# Reshaping a nanobody interface with dihydrodipicolinate reductase

The target was dihydrodipicolinate reductase from Pseudooceanicola marinus, possibly a single domain of it: MSLSHHTVPHGLCALACLAFLSPPAEASDTHTISNRNDFVALVAGAQLSALGVTMRIDGDGRIRGEMLGTGLSGRWHWRDDLFCRQLSWGDRRSKEECQTVTLISQTLRFTSDAGEGQSKDFWLRR

The starting binder was a 125-residue nanobody: EVQLVESGGGLVQPGGSLRLSCAASGFTIRIYLIAWFRQAPGKEREGVSGIDLLFGRTYYADSVKGRFTISSDNAKNTVYLQMNSLRPEDTAVYYCARGRLSPRGGFSPENMDYWGKGTLVTVSS

Computed backbone of the complex, before any changes:
């Protein structure tokens, strides 16, 4: 018991507690996908959805979908513990990017630059 | 190497209970369908129960509903089948199997890619 007339500031304590209680993922609810077979088991037959983007990732190395109403396609392969892919939409084609893949509940997080870059989350639907 | 190892089989009287365990290694059970099948002598292998931990779904054959309960311990990467109110017709070799998750929830033998060696359950007076 630290304070006789001080209440812990409700907003500051609540914000600090909420910040620490909401880490990016709970340990038991997070799983890094570290091999090709597990990745395929997770995505094959599933739709991956994000704002303005839907896609399907086939076990044969193809990616199919839509981005803002424009057809999206691509190729992927697994290298070491990374998902490496190249996307095309309209007349544009991305460079190959290699990403870590993390399952958080029913959300699949792809993190660029082998886990050091920006993340993009997709909701899995089956 | 993917492995599934069943244990917990044995001889039990009618009305008794057994708990089967399926210890998995080489993969996480969390992203696969884990199912129990059984095969009695002279009969085809049939589905008994299955668990889809990713979407929180469980499946039971009509013949075992209310008597059998499937569960898991994710920390031990193990699936359990609690079998209560056992009957002589439950006598079979019980197999644990792994399959990929499906939108339609199919857990027929054709959809399984790895099988354990089985554990014998005998229900007899």
């Amino acid at each position: 018991m630290s304070l006789s007339h001080h209440t812990v500031p409700h907003g500051l304590c609540a914000l600090a507690c909420l910040a620490f209680l909401s880490p990016p993922a709970e340990a038991s609810d997070t799983h890094t996908i570290s091999n090709r077979n597990d990745f395929v088991a997770l995505v094959a037959g599933a739709q991956l959805s994000a704002l303005g983007v839907t896609m399907r990732i086939d076990g044969d190395g193809r990616i199919r979908g839509e981005m803002l109403g424009t057809g999206l396609s691509g190729r992927w392969h697994w290298r070491d513990d990374l998902f490496c892919r190249q996307l095309s939409w309209g007349d544009r084609r991305s460079k190959e990017e290699c990403q870590t893949v993390t399952l958080i509940s029913q959300t699949l997080r792809f993190t660029s630059d082998a886990g050091e870059g920006q993340s993009k989350d997709f909701w899995l639907r089956r | 190497e993917v492995q599934l190892v069943e244990s917990g089989g044995g001889l039990v009287q009618p009305g008794g209970s057994l708990r089967l365990s399926c210890a998995a290694s080489g993969f996480t059970i969390r992203i696969y369908l884990i199912a129990w099948f059984r095969q009695a002598p002279g009969k085809e292998r049939e589905g008994v129960s299955g668990i889809d931990l990713l979407f929180g779904r469980t499946y039971y054959a009509d013949s075992v509903k209310g008597r059998f309960t499937i569960s898991s311990d994710n920390a031990k990467n193990t699936v359990y089948l609690q079998m209560n109110s056992l009957r002589p017709e439950d006598t079979a070799v019980y197999y644990c199997a792994r399959g990929r998750l499906s939108p339609r929830g199919g857990f027929s033998p054709e959809n399984m890619d790895y099988w354990g060696k089985g554990t014998l359950v005998t229900v007899s007076s």

The site combined a target helix bearing Asp38, Ala41 and Leu42 with nearby strands and loops, including the C-terminal Arg126. In the nanobody's CDR1, Thr28 lay against target His31, Arg30 formed a salt bridge with Asp29, Ile31 rested on Asp38 and Leu42, and Tyr32 hydrogen-bonded to Asp38 while touching Ala41. Phe55 of CDR2 met target Gln106 and Arg126, and Leu101 of CDR3 also reached Arg126.

Every structure and binding effect described here was predicted by computation, not measured. Residues are numbered sequentially along each chain, without an antibody numbering scheme. Each mutant was compared with the baseline, the best design up to that point, and changed positions always belong to the binder.

## 1. Position 52

With glutamate in place of Asp52, the mutant scored below the baseline. This CDR2 aspartate had made no lasting contact with the target, and the mutant could not be positioned reliably. The change kept the charge and added one methylene group, and no lost contact explained the result.

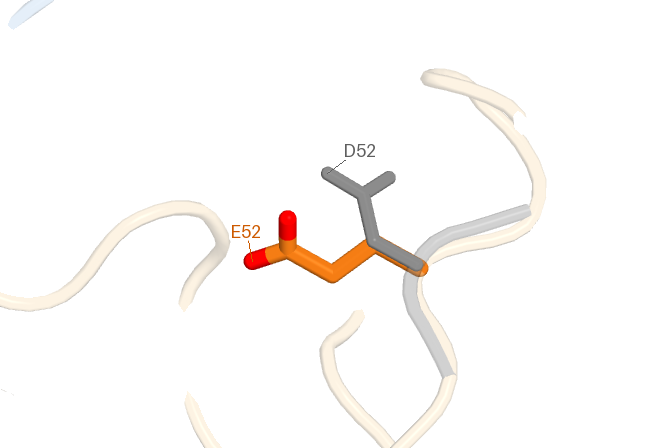
Glutamate in place of Asp52, overlaid on the baseline pose, with the old side chain gray and the new one orange; no target residue, otherwise blue, is near enough to appear. In every panel, a dashed line is a polar contact in that particular model; some don't hold up in repeat predictions, and the text doesn't count them.

## 2. Position 27

Arginine in place of Phe27 was predicted to destabilize the complex. The phenylalanine had only grazed target Asp38, and the mutant's binding mode was uncertain. Although arginine can pair with aspartate, the aromatic ring may have been more useful as a support for CDR1. The starting design remained the baseline.

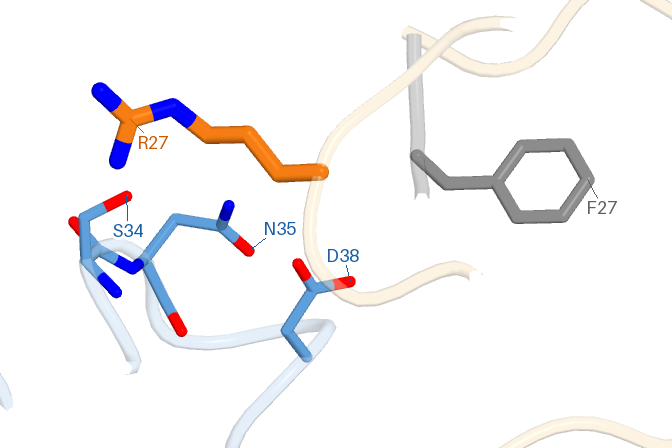
Arginine in place of Phe27, overlaid on the baseline pose near target Ser34, Asn35 and Asp38.

## 3. Positions 28 and 100

With asparagine in place of Thr28 and methionine in place of Arg100, the modelled interface improved. Asn28 lay against target His31, as threonine had. In CDR3, Arg100 had only brushed target Val40, Ala41 and Ala44, whereas Met100 settled onto Val40 and Ala41. An uncharged side chain plausibly suited this nonpolar patch better, although neither change was tested alone.

Elsewhere, binder Tyr32 gained packing against Asp38, and Phe55 against Leu124. This mutant became the baseline.

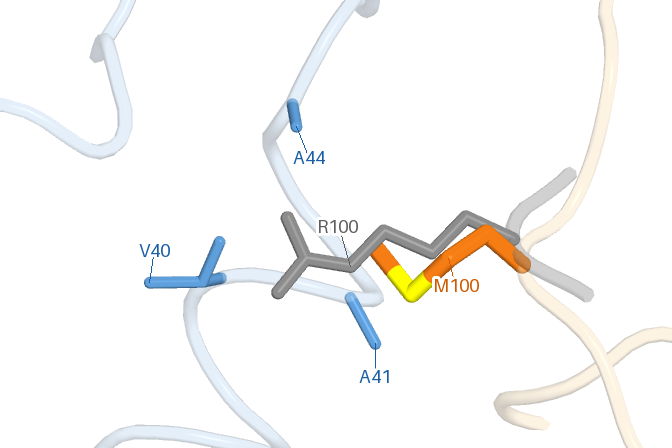
Methionine in place of Arg100, beside target Val40, Ala41 and Ala44.

## 4. Positions 33, 52 and 54

A mutant with alanine in place of Leu33, glutamate in place of Asp52 and alanine in place of Leu54 was predicted to bind better. Neither residue at position 33 touched the target consistently. Glu52 formed a salt bridge with target Arg126, which aspartate had not done. Ala54 kept the leucine's contact with target Leu103 but gave up its packing and backbone hydrogen bond with Gln106. Binder Phe55 gained contacts with Ala46 and Arg125, while Met100 lost Ala41.

Glutamate at position 52 had been unfavorable alone in the starting design, so its effect appeared to depend on its surroundings. Smaller neighbors may have let CDR2 settle where the carboxylate could reach Arg126. All three changes were carried forward.

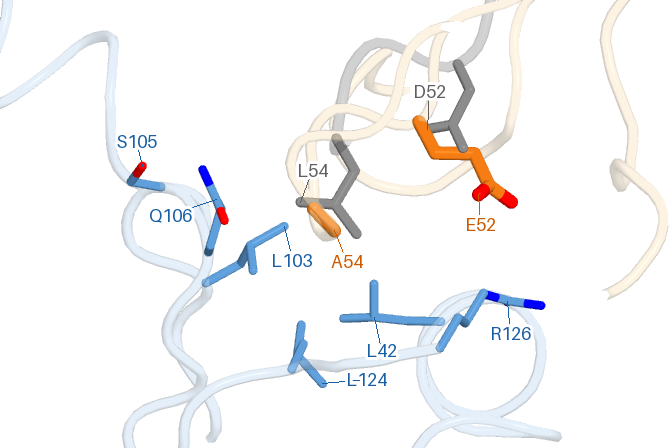
Alanine in place of Leu54 and glutamate in place of Asp52, with target Leu103, Gln106, Leu124 and Arg126.

## 5. Position 103

The modelled interface deteriorated with glutamate in place of Pro103. This CDR3 proline had no persistent target contact, and the glutamate only skimmed Arg126. Binder Met100 regained Ala41, Leu101 made a backbone hydrogen bond to Arg126, and Ser102 touched Ala44. These gains did not explain the outcome, though losing proline's rigidity may have carried a cost. The change was dropped.

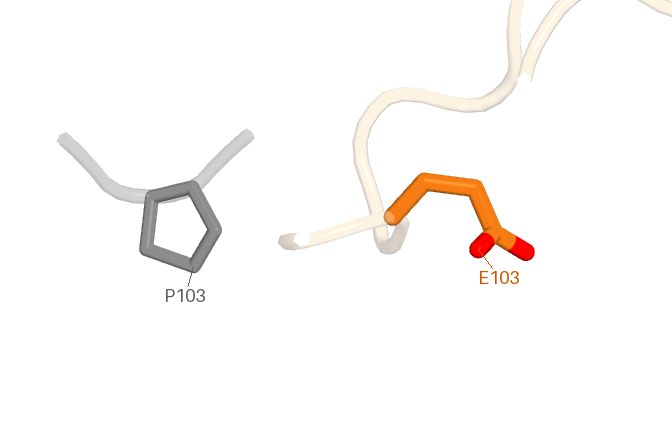
Glutamate in place of binder Pro103, with the baseline overlaid on the new pose and no target residue close enough to draw.

## 6. Positions 28, 30 and 57

With threonine in place of Asn28, tyrosine in place of Arg30 and glutamate in place of Arg57, the mutant scored far below the baseline. In the baseline, Asn28 hydrogen-bonded to target His31, Arg30 bonded to the backbone of Ser28 and lay against Asp29 and Leu103, and Arg57 rested on Arg126. No dependable pose emerged for the mutant. Removing a positive charge beside Asp29 may have contributed, but the three effects could not be separated.

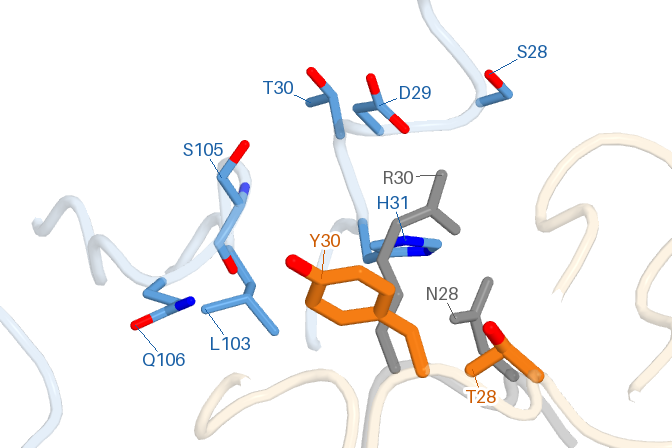
Tyrosine in place of Arg30 and threonine in place of Asn28, near target Ser28, Asp29, His31 and Leu103.

## 7. Positions 32 and 55

Phenylalanine in place of Tyr32, together with serine in place of Phe55, was predicted to destabilize the complex severely. The first change removed the hydroxyl that bonded to target Asp38. The second removed a ring that had spread across Ala46, Leu124, Arg125 and Arg126, a surface too broad for serine to cover. Either loss could have left the mutant without a well-defined pose.

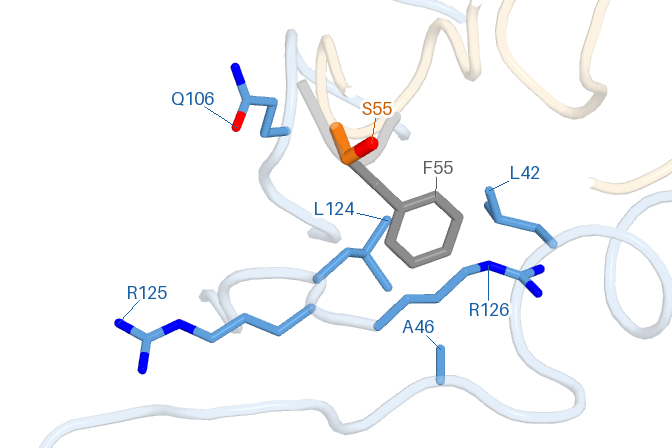
Serine in place of Phe55, overlaid on the baseline pose among target Ala46, Leu124, Arg125 and Arg126.

## 8. Positions 28 and 31

The mutant with aspartate in place of Asn28 and arginine in place of Ile31 was predicted to bind much worse. Asn28 had bonded to target His31, and Ile31 had nestled among His31, Ile33, Asp38 and Leu42. The mutant's placement was unreliable. A long, charged arginine probably fitted this partly hydrophobic hollow poorly, while aspartate lacked asparagine's hydrogen-bond donor.

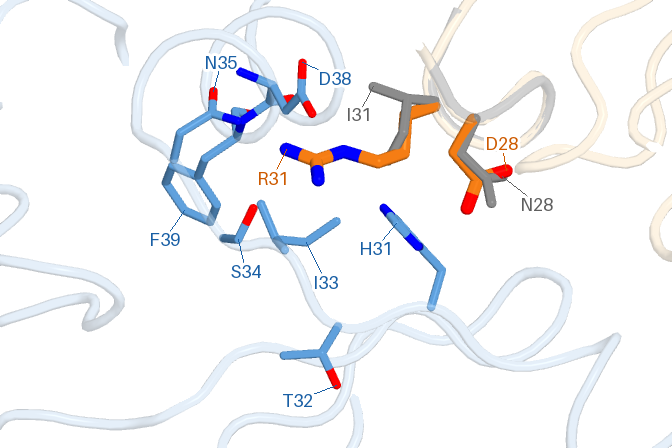
Arginine in place of Ile31 and aspartate in place of Asn28, overlaid on the baseline pose near target His31, Ile33 and Asp38.

## 9. Positions 31 and 32

With valine in place of Ile31 and lysine in place of Tyr32, the modelled interface deteriorated sharply, leaving no trustworthy pose. Valine was one carbon shorter and might have filled the hollow less completely. Lysine offered a charge complementary to target Asp38, but lacked the rigid ring that had rested on Ala41. The cost of valine alone remained unknown.

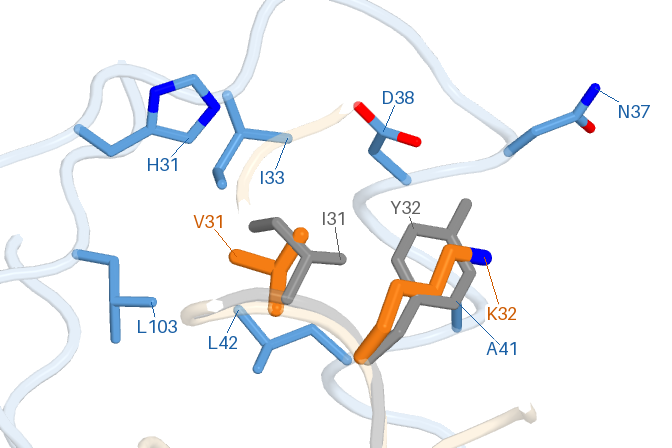
Valine in place of Ile31 and lysine in place of Tyr32, overlaid on the baseline pose by target Ile33, Asp38, Ala41 and Leu42.

## 10. Positions 31, 32 and 57

Asparagine in place of Ile31, lysine in place of Tyr32 and glutamate in place of Arg57 gave a mutant that scored far below the baseline. Its orientation on the target was unresolved. Asparagine put a polar amide where isoleucine had met target Ile33 and Leu42, and lysine again displaced the tyrosine. Glutamate might in principle have attracted target Arg126, but any benefit was invisible in this combination.

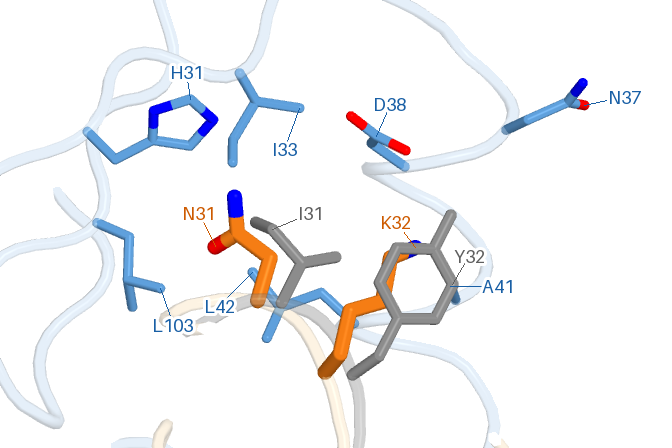
Asparagine in place of Ile31 and lysine in place of Tyr32, overlaid on the baseline pose by target Ile33, Asp38, Ala41 and Leu42.

## 11. Positions 28, 31 and 55

Much weaker binding was predicted with tyrosine in place of Asn28, proline in place of Ile31 and proline in place of Phe55. The original residues had supplied the bond to target His31 and much of the nonpolar packing, and no convincing pose survived their replacement. Proline restricts the backbone and lacks an amide hydrogen, so CDR1 and CDR2 may also have been distorted.

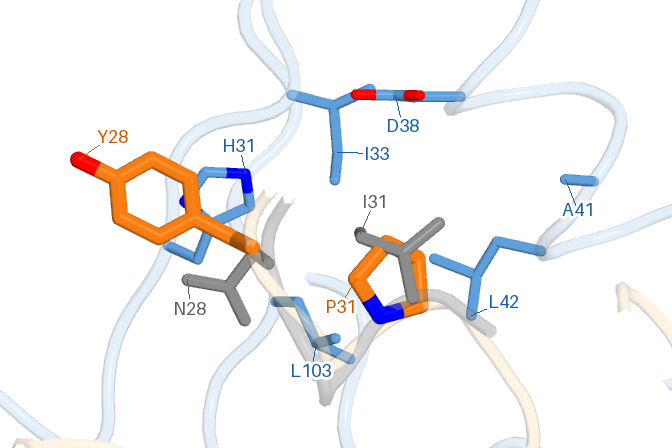
Proline in place of Ile31 and tyrosine in place of Asn28, overlaid on the baseline pose near target His31, Ile33, Asp38 and Leu42.

## 12. Position 32

Glutamate in place of Tyr32 was predicted to destabilize the complex greatly. The tyrosine had bonded to target Asp38 and covered Ala41, and this change alone left the pose in doubt. Glutamate probably brought an unfavorable negative charge toward Asp38, besides removing both ring and hydroxyl.

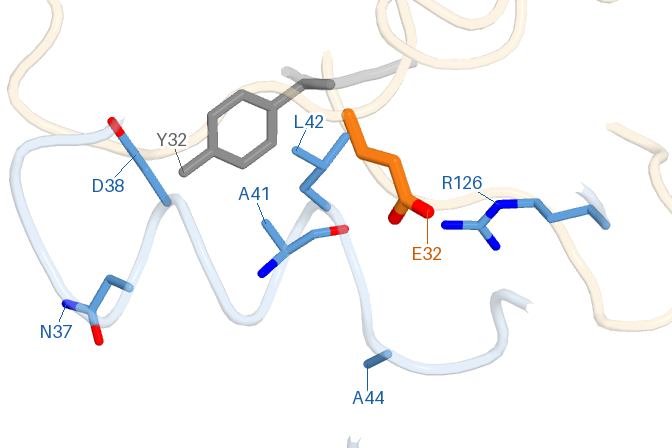
Glutamate in place of Tyr32, overlaid on the baseline pose beside target Asn37, Asp38 and Ala41.

## 13. Position 101

Proline in place of Leu101 was predicted to stabilize the complex. By this stage the CDR3 leucine no longer held a steady target contact, and proline made only a glancing one with Arg126. So little contact hardly explained the gain, and proline may instead have stiffened the loop in a useful shape. This mutant became the baseline.

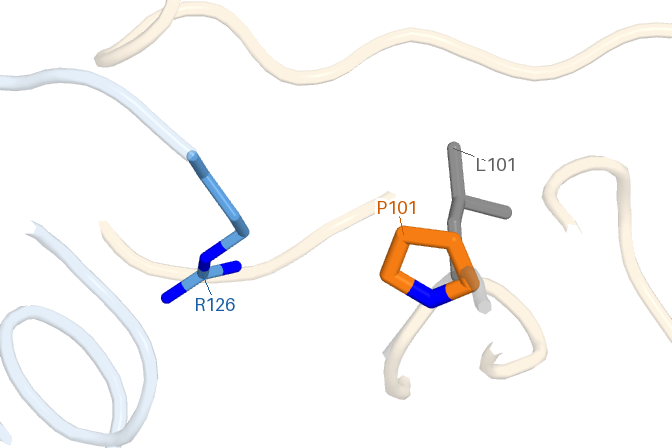
Proline in place of Leu101, near target Arg126.

## 14. Positions 30, 32 and 57

With glutamate in place of Arg30, methionine in place of Tyr32 and methionine in place of Arg57, the modelled interface deteriorated badly. In the baseline, Arg30 formed a salt bridge with target Asp29, Tyr32 bonded to Asp38, and Arg57 bonded to the backbone of Arg126. The mutant had no reliable pose. Glutamate likely repelled Asp29, and neither methionine side chain could donate a hydrogen bond, but the share of each change was unclear.

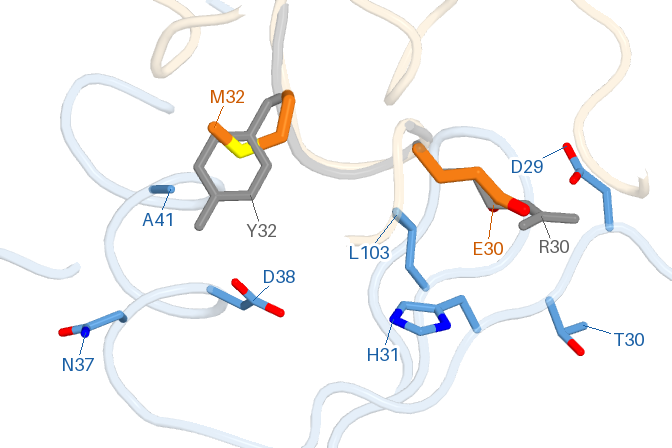
Glutamate in place of Arg30 and methionine in place of Tyr32, overlaid on the baseline pose near target Asp29, Asp38, Ala41 and Leu103.

## 15. Position 32

Phenylalanine in place of Tyr32 scored far below the baseline. The change kept the ring that had lain against target Asp38 and Ala41 and removed only the hydroxyl, yet the pose became uncertain. This pointed to the hydrogen bond with Asp38 as a key interaction, and suggested that the same change could have sufficed to undermine mutant 7.

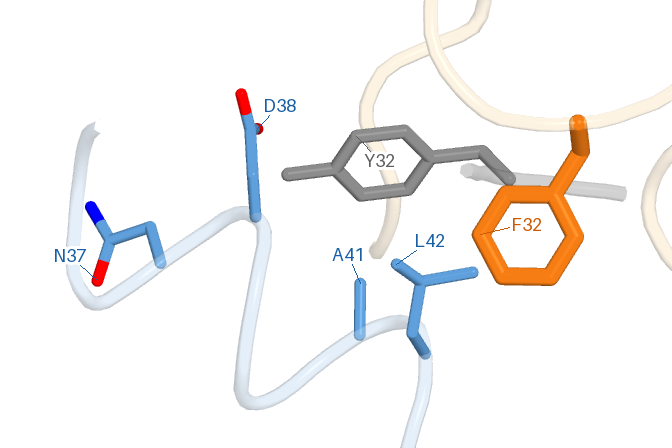
Phenylalanine in place of Tyr32, beside target Asn37, Asp38, Ala41 and Leu42.

## The resulting design

The best design was mutant 13, which carried Asn28, Ala33, Glu52, Ala54, Met100 and Pro101. It scored far above the starting nanobody, and its interface was predicted with confidence.

Its sequence was: EVQLVESGGGLVQPGGSLRLSCAASGFNIRIYAIAWFRQAPGKEREGVSGIELAFGRTYYADSVKGRFTISSDNAKNTVYLQMNSLRPEDTAVYYCARGMPSPRGGFSPENMDYWGKGTLVTVSS

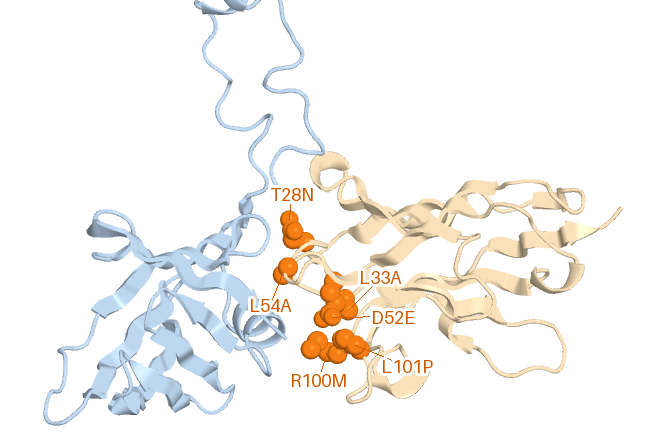
The whole final complex, with the target pale blue, the binder pale orange and the side chains that differ from the start shown as orange spheres.

## What the target wanted from a binder

The predictions most clearly favored tyrosine at binder position 32, with its hydroxyl directed at target Asp38 and its ring on Ala41. With less certainty, since these changes were tested only in groups, they favored isoleucine at 31 against His31 and Ile33, and a broad aromatic ring at 55 over Ala46 and Leu124 to Arg126.

Polar partners surrounded this core. Binder Asn28 bonded to target His31, Arg30 and framework Asn74 engaged Asp29, and Glu52 and Arg57 held Arg126 through its charge and backbone. Glu52 was favored only in a background that included Ala33 and Ala54. In CDR3, the preferred design had methionine at 100 and prolines at 101 and 103.

The predictions argued against replacing Tyr32, even with phenylalanine, and against arginine at 27 or glutamate at 103. They also discouraged combinations that removed the positive charge at 30, put a polar residue or proline at 31, or took the aromatic ring from 55.